Mutating a nanobody against a Fis family transcriptional regulator

The starting design is a 122-residue nanobody that lies across a mostly helical surface of a Fis family transcriptional regulator from Burkholderiaceae (the target sequence may be just one domain). All structures and binding effects here come from computation, with nothing measured in the lab.

Target: MSLENHLALAAVQAGAGGQAQMSCLLRVVYLAWFLRDVIPADVDIELVRQGERVLESCIERAVASRKWALQADELNIVGQILSLHDAQLAAAPSHQYVREWEQLQAFLKSGRASVLDS

Starting nanobody: QVQLVESGGGLVQAGGSLRLSCAASGRTYSILYMGWFRQAPGKERDIVAAIRLSTGKTYYADSVKGRFTISRDNAKNTVYLQMNSLKPEDTAVYYCNAFLLSPSSSDGYDSWGQGTQVTVSS

This is the structural model for those sequences.
């Protein structure tokens, strides 16, 4: 799981990404928020919101210009979220990961615009 | 676990219009984005338009802006591509695609339809 996430970011950094890598990275962004309580450090919702915005901007550019790439500052933001999520994966038992995944799915099913909107 | 079925392709004269439909079934709540790709003979499959299902925000390739409109009907789990002012270079197989929120790569990050042919005659 951690290796998969880092490979997705590396593919986008190399300009070899696509929609599958965006889906993988968006999963990480949303789960970083839902697993915020499994580590003692506070998770900054604004970092997570930046991750979502960065990935959405990448999708927008890729649709317009066919380039599935993140800019240097965008890579840094997504990289911070991946490092945060690595700590969450190391700390969370698998049943807790599944529970938070199910809660994320339930939220999406409710029809709300974004899990991160305030 | 998401299935996509396209319809609405066909033959149309240049300057004409066509509307594609893509119906989603299965775990449709896992879909973050839906979109349309196209592949002309000898070309790579390229994204044409996408829509974020939760917000309705739309994204378009530069080659189709102002001519194509992607829209959604969440009650029917369906997205549409309205194609106006069609040109011969729009001729391609059009594929519906869904970006999936999945717990791992083994569950898949995307789903694809079977494709529908659009042919624009001059």
């Amino acid at each position: 799981m951690s290796l998969e996430n880092h490979l997705a970011l590396a593919a986008v950094q190399a300009g070899a990404g696509g929609q599958a890598q965006m889906s993988c990275l968006l999963r990480v962004v949303y789960l970083a928020w839902f697993l915020r309580d499994v580590i003692p450090a506070d998770v900054d919702i604004e970092l997570v919101r930046q991750g979502e915005r960065v990935l959405e901007s990448c999708i927008e550019r890729a649709v317009a210009s066919r380039k599935w790439a993140l800019q240097a500052d965008e890579l840094n933001i997504v990289g911070q979220i991946l490092s945060l999520h690595d700590a969450q994966l190391a700390a969370a038992p698998s049943h807790q990961y599944v529970r938070e995944w199910e809660q994320l799915q339930a939220f999406l099913k409710s029809g709300r615009a974004s899990v991160l909107d305030s | 676990q998401v299935q996509l079925v396209e319809s609405g392709g066909g033959l149309v004269q240049a300057g004409g219009s066509l509307r594609l439909s893509c119906a989603a079934s299965g775990r449709t709540y896992s879909i973050l984005y839906m979109g349309w790709f196209r592949q002309a003979p000898g070309k790579e499959r390229d994204i044409v338009a996408a829509i974020r299902l939760s917000t309705g925000k739309t994204y378009y390739a530069d080659s189709v802006k102002g001519r194509f409109t992607i829209s959604r009907d969440n009650a029917k789990n369906t997205v549409y591509l309205q194609m106006n002012s069609l040109k011969p270079e729009d001729t391609a197989v059009y594929y519906c695609n869904a970006f999936l929120l999945s717990p791992s790569s083994s569950d898949g990050y995307d789903s694809w339809g079977q494709g529908t042919q659009v042919t624009v005659s001059s």

Numbering runs sequentially along each chain, without an antibody scheme. In the binder's CDR3, Y109 lies against target E4, A20, S23, C24 and R27, while L101 and P103 meet target W101 and F99 meets target Q19, I59 and W68. In CDR1, Y29 rests on target Q105 and K109, and Y33 on target I59. CDR2 residue R52 forms salt bridges with target E52 and E56, and framework residues reach target V63 and R66.

Mutations are always in the binder. Each variant is compared with the baseline, meaning the best design so far.

1. S30->L is predicted to be harmful. The CDR1 serine only grazes target Q105, and leucine in turn only grazes target L108. Meanwhile, binder R52 loses its salt bridge to target E52 and binder F99 leaves target W68. The larger hydrophobic side chain seems to unsettle the interface without finding a place to bury itself.

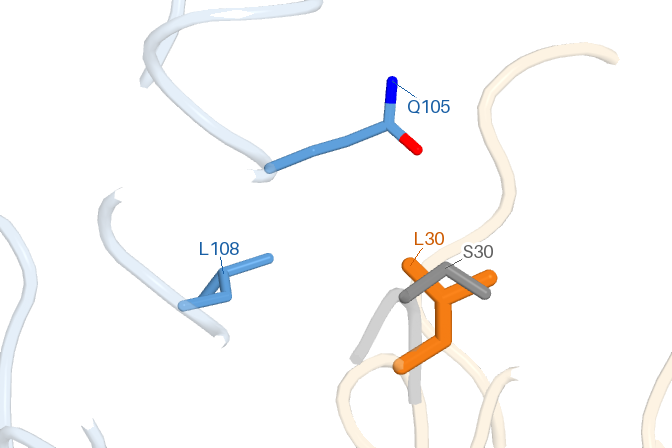
S30->L near target Q105 and L108, with the old side chain gray, the new one orange and target residues blue. Throughout, dashed lines are the polar contacts of just the one model drawn; only those that persist from model to model count as bonds in the text.

2. With S102->Y, the modelled interface deteriorates sharply. The CDR3 serine has only marginal contact with target R27 and W101, whereas tyrosine lies against target W101, Q105 and L108 and hydrogen-bonds to Q105. However, binder L32 comes off target L26 and Y30. The ring may be wedging the surfaces apart, a reminder that a residue can gain contacts while the design loses overall.

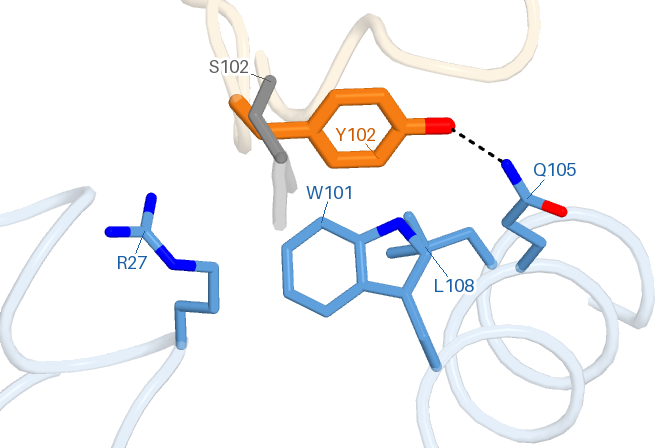
S102->Y with target R27, W101, Q105 and L108.

3. The Y109->I variant is expected to be a weaker binder. This CDR3 tyrosine hydrogen-bonds to target E4 and R27, bonds through its backbone to target S23, and covers target A20 and C24. Isoleucine keeps only the A20 contact. A broad ring with a polar tip suits this mixed surface, and a short branched hydrocarbon apparently cannot replace it.

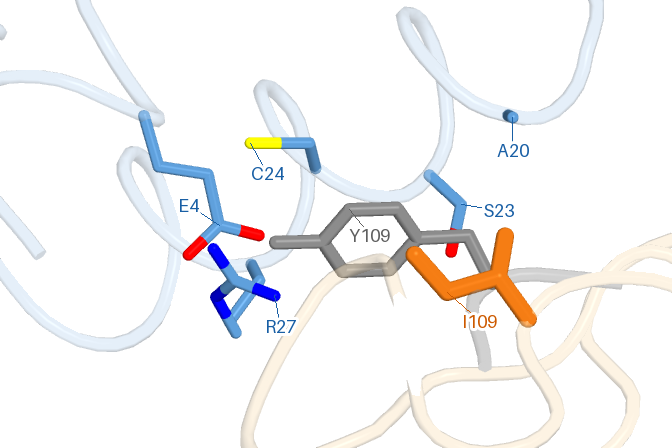
Y109->I with target E4, A20, S23, C24 and R27.

4. P103->A makes the modelled interface deteriorate. Alanine still touches target W101, but the backbone hydrogen bonds that proline makes to target R27 and Y97 disappear, and binder L101 loses contact with W101. Alanine may be too small to keep this part of CDR3 seated.

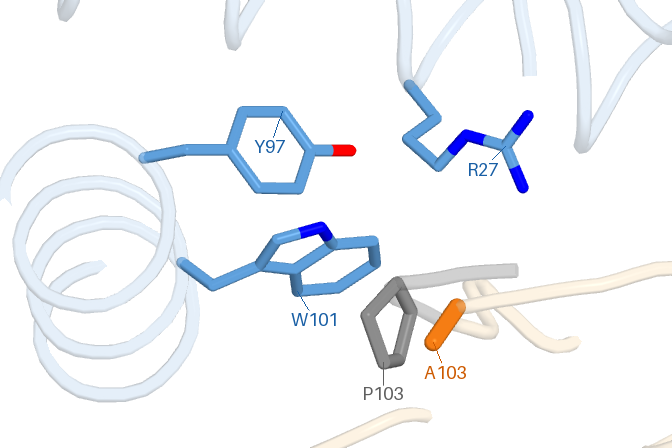
P103->A with target R27, Y97 and W101.

5. Y33->R/L100->F/D110->Y is predicted to be very harmful. In the baseline, Y33 hydrogen-bonds to target E56 and leans on target I59, L100 brushes target S23, and D110 hydrogen-bonds to target Q19. The variant cannot be placed reliably on the target, so there are no new contacts to interpret, and no single mutation can be blamed.

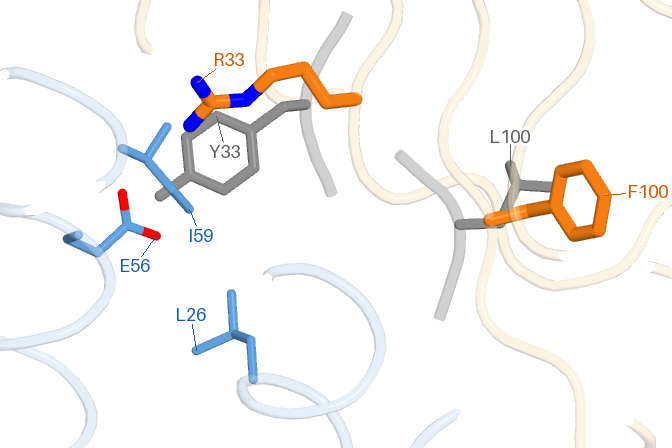
Y33->R and L100->F with target L26, E56 and I59.

6. A50->L is expected to give a stronger binder. The CDR2 alanine hardly reaches target V63, while leucine makes proper contact with it. Closing a gap beside an exposed hydrophobic residue is the likely benefit. Elsewhere, binder S102 gains a backbone hydrogen bond to target R27, and binder L32 loses target Y30. This variant becomes the baseline.

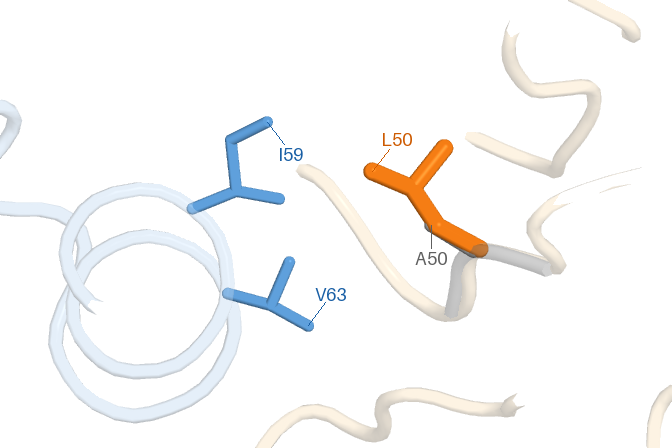
A50->L with target I59 and V63.

7. T28->I is predicted to be harmless, though no better. Threonine skims target Q105 and K109 from the edge of CDR1, and isoleucine makes no lasting contact. With so little at stake here, the swap has little to change, and T28 stays.

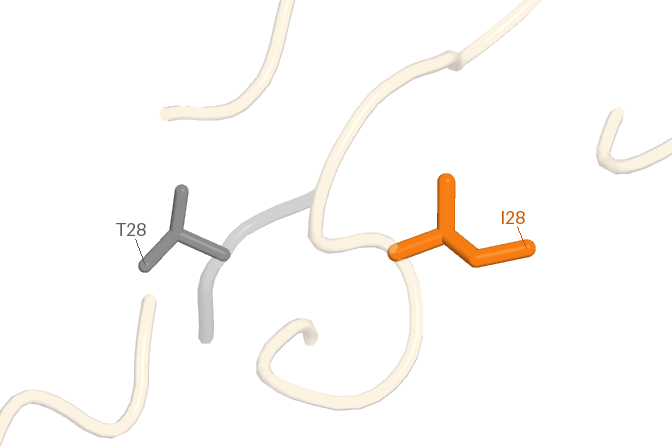
T28->I, with the old binder overlaid on the new pose and no target residue close enough to draw.

8. S30->R/Y33->E/S104->A yields what is expected to be a much weaker binder. In the current baseline, S30 hydrogen-bonds to target Q105, but arginine only brushes Q105 and W101. Position 33 trades its contact with target I59 for hydrogen bonds to target Q19 and S23, and position 104 loses its faint contacts. Binder L50 also leaves target V63. This suggests a shifted pose, though the three mutations cannot be separated.

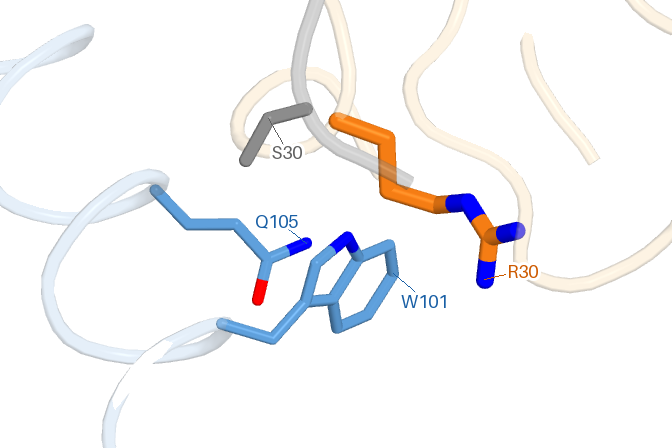
S30->R with target W101 and Q105, the old binder overlaid on the new pose.

9. The modelled interface deteriorates badly with L50->A/D107->E/G108->D. Returning to alanine gives up the contact with target V63, which probably explains part of the drop. Positions 107 and 108 have no persistent target contact before or after. Replacing glycine could restrict the shape of CDR3, but the contacts do not show this.

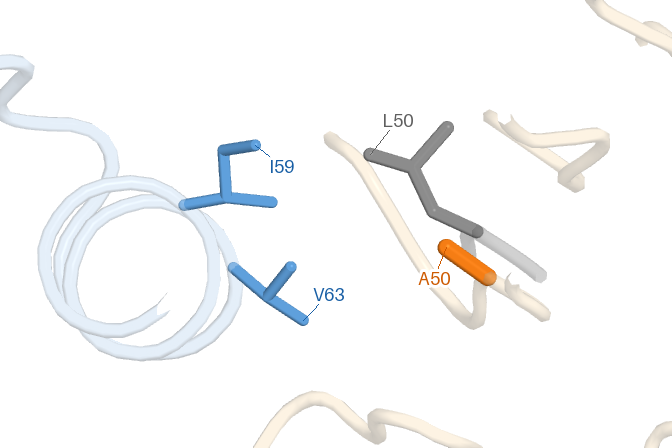
L50->A with target I59 and V63.

10. S54->A leaves the modelled interface about the same. The CDR2 serine's hydrogen bond to the backbone of target A113 goes, but alanine still touches A113 and binder T55 joins it. That bond, made to a loop near the target's end, appears dispensable. The baseline keeps S54.

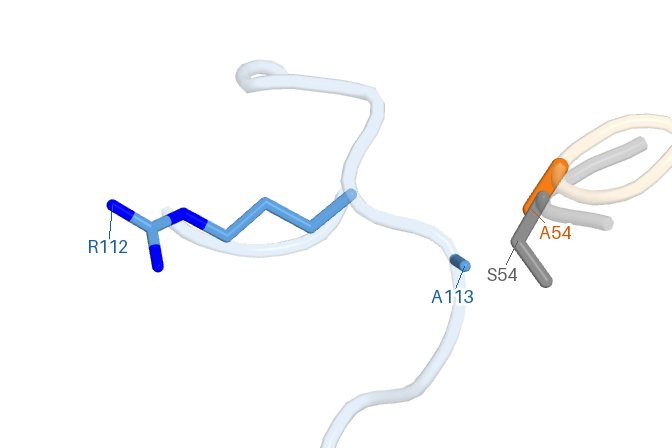
S54->A with target R112 and A113.

11. P103->L is predicted to be harmless, with no clear gain. Leucine preserves the backbone hydrogen bond to target R27 and the contact with target W101, and also reaches target Y97. Set beside the alanine result, this suggests that nonpolar bulk matters more here than proline's ring. The baseline is unchanged.

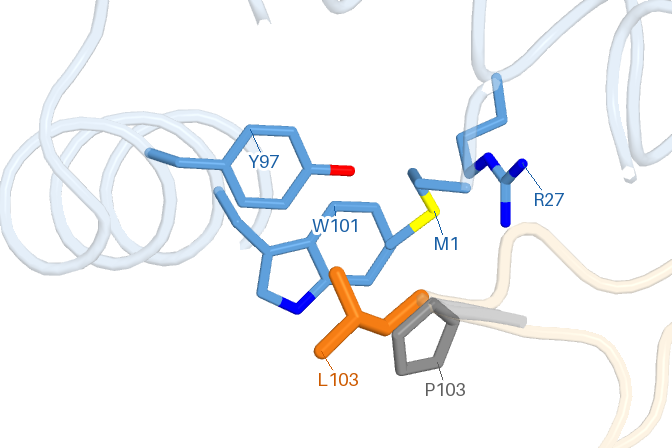
P103->L with target M1, R27, Y97 and W101.

12. With F99->M, predicted binding holds level. In this baseline phenylalanine contacts target Q19, and the more flexible methionine extends to target M22 and S23 as well. Binder L100 gains a backbone hydrogen bond to S23, while binder D110 loses its bond to Q19. These changes may cancel, and the variant is not adopted.

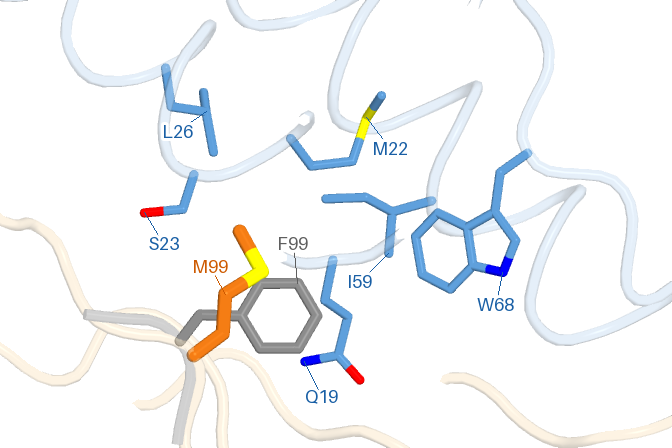
F99->M with target Q19, M22, S23, L26, I59 and W68.

13. S105->D is predicted to be neutral. Serine makes a backbone hydrogen bond to target E4. Aspartate instead forms a salt bridge with target R27 but also sits close to the negative charge of E4. The attraction is plausibly offset by the repulsion, and S105 stays.

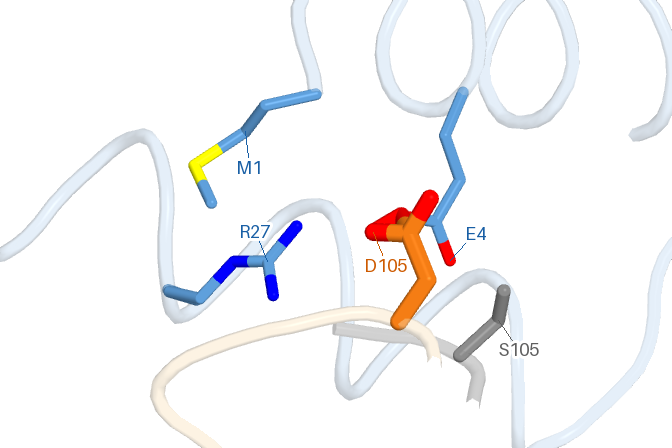
S105->D with target M1, E4 and R27.

14. With Y59->A/F99->M/P103->L, the modelled interface improves. A59 retains the tyrosine's contacts with target E60 and V63, and nearby binder K57 now meets E60. M99 spreads across target Q19, M22, S23 and I59, and L103 touches target Y97 and W101. The latter two mutations were each neutral alone, but Y59->A is never tested alone, so the gain could come from the smaller side chain or from the combination. All three enter the baseline.

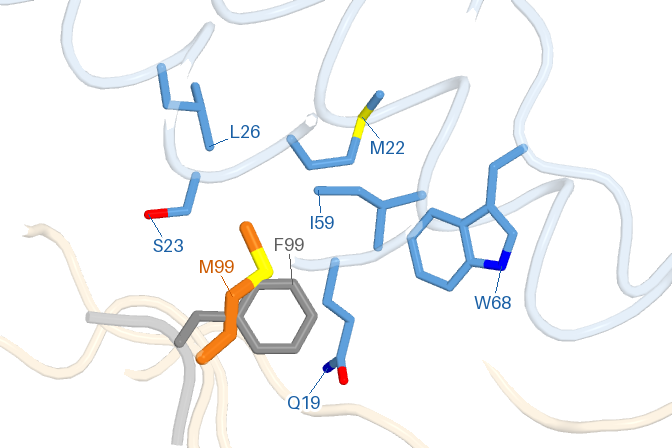
F99->M with target Q19, M22, S23, L26, I59 and W68.

15. L103->I makes no real difference to the modelled interface. Both residues touch target Y97 and W101 and make the backbone hydrogen bond to target R27. The site seems indifferent to how the side chain branches, and leucine is retained.

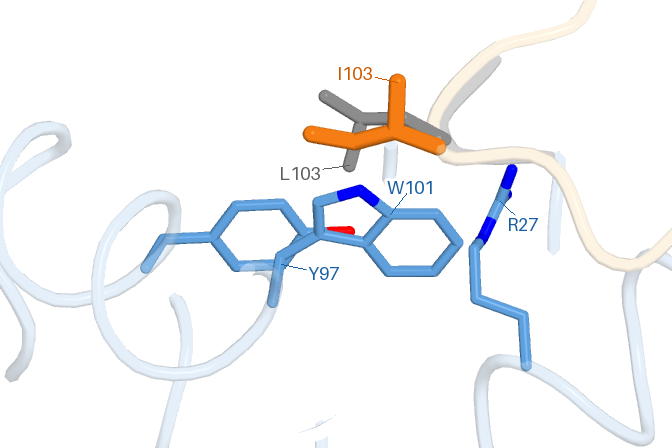
L103->I with target R27, Y97 and W101.

16. Y29->M/L50->I/L101->E is expected to be a far weaker binder. M29 keeps target K109 but trades L108 for Q105, and I50 still touches target V63. L101 had been lying among target R27, Y30, W101 and L104. Glutamate loses Y30 and adds hydrogen bonds to target W101 and Q105. These may not repay the cost of burying a charge in a largely hydrophobic patch, although this mutation is not isolated.

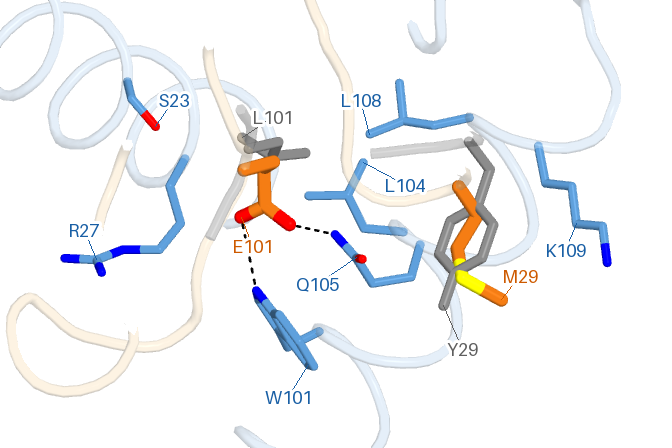
L101->E and Y29->M with target S23, R27, W101, L104, Q105, L108 and K109.

17. S102->P is predicted to be helpful. Both residues make the same backbone hydrogen bond to target R27, so the local contacts do not explain the gain. Proline may steady CDR3 without the bulk that tyrosine brought. Farther away, binder Y29 gains a hydrogen bond to target Q105 and binder Y33 gains one to target E60. Binder R52 gives up target Y30 and E52 and bonds to the backbone of target A113. This is the new baseline.

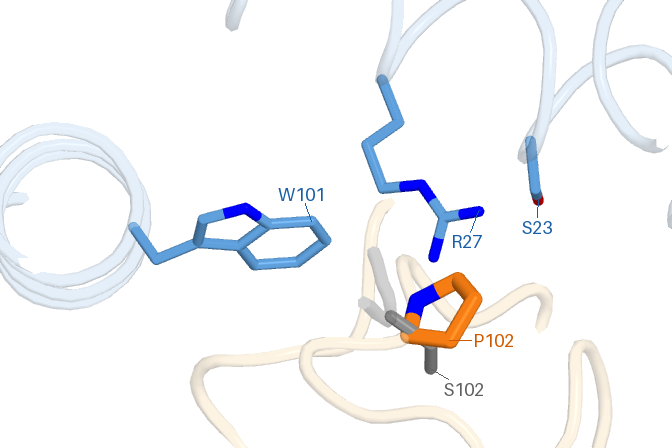
S102->P with target S23, R27 and W101.

18. Y29->L is expected to make a weaker binder. Tyrosine spans target Q105, L108 and K109 and hydrogen-bonds to Q105, while leucine holds only K109. The new bonds from binder Y33 to target E60 and from binder R52 to target A113 also vanish. The ring's reach and its hydroxyl probably both matter, and Y29 stays.

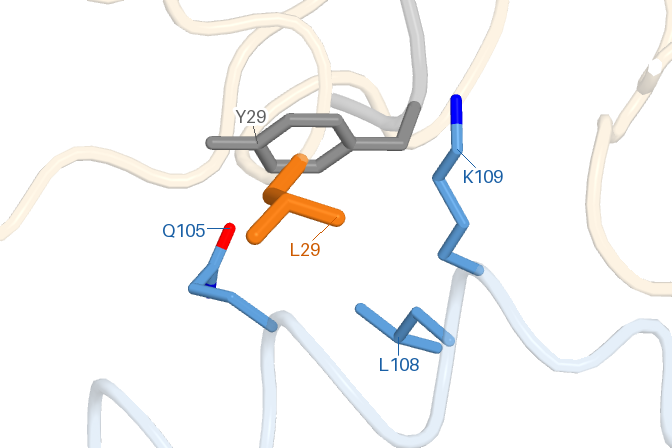
Y29->L with target Q105, L108 and K109.

The best design overall is variant 17, carrying A50->L/Y59->A/F99->M/S102->P/P103->L. It is predicted to be a much stronger binder than the start, and its interface is modelled with confidence.

Final nanobody: QVQLVESGGGLVQAGGSLRLSCAASGRTYSILYMGWFRQAPGKERDIVALIRLSTGKTAYADSVKGRFTISRDNAKNTVYLQMNSLKPEDTAVYYCNAMLLPLSSSDGYDSWGQGTQVTVSS

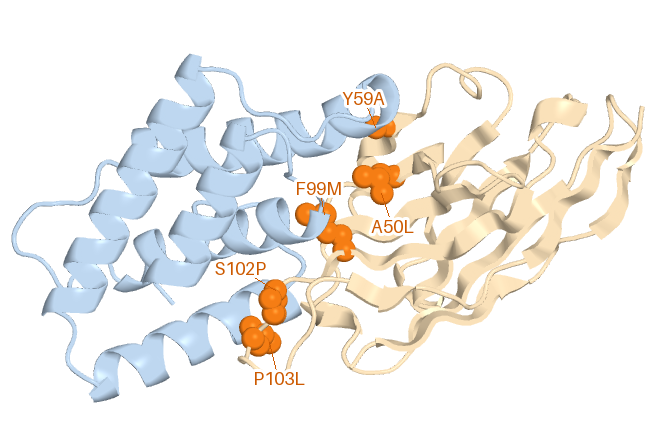
The whole final complex, with the target pale blue, the binder pale orange and side chains that differ from the start as orange spheres.

For this target, the predictions favor tyrosines at binder positions 29 and 109, where each combines a broad contact with a hydrogen bond, to target Q105 and E4 respectively. They favor leucine at binder 50 against target V63 and compact proline at 102. Position 103 takes proline, leucine or isoleucine, and in the final model its leucine joins binder L101 against target L104 and L108. Alanine at 59 and methionine at 99 are supported as part of a combination. The final interface also has salt bridges from binder R52, K57 and D46 to target E56, E60 and R66, though these positions were never mutated.

The predictions argue against bulky replacements for binder S30, tyrosine at 102, alanine at 103, and aliphatic substitutes at 29 or 109. Charges at 33 or 101 are suspect too, but were only tried alongside other mutations. Extra hydrogen bonds or salt bridges are no guarantee of a predicted gain, especially if they displace existing packing or put like charges side by side.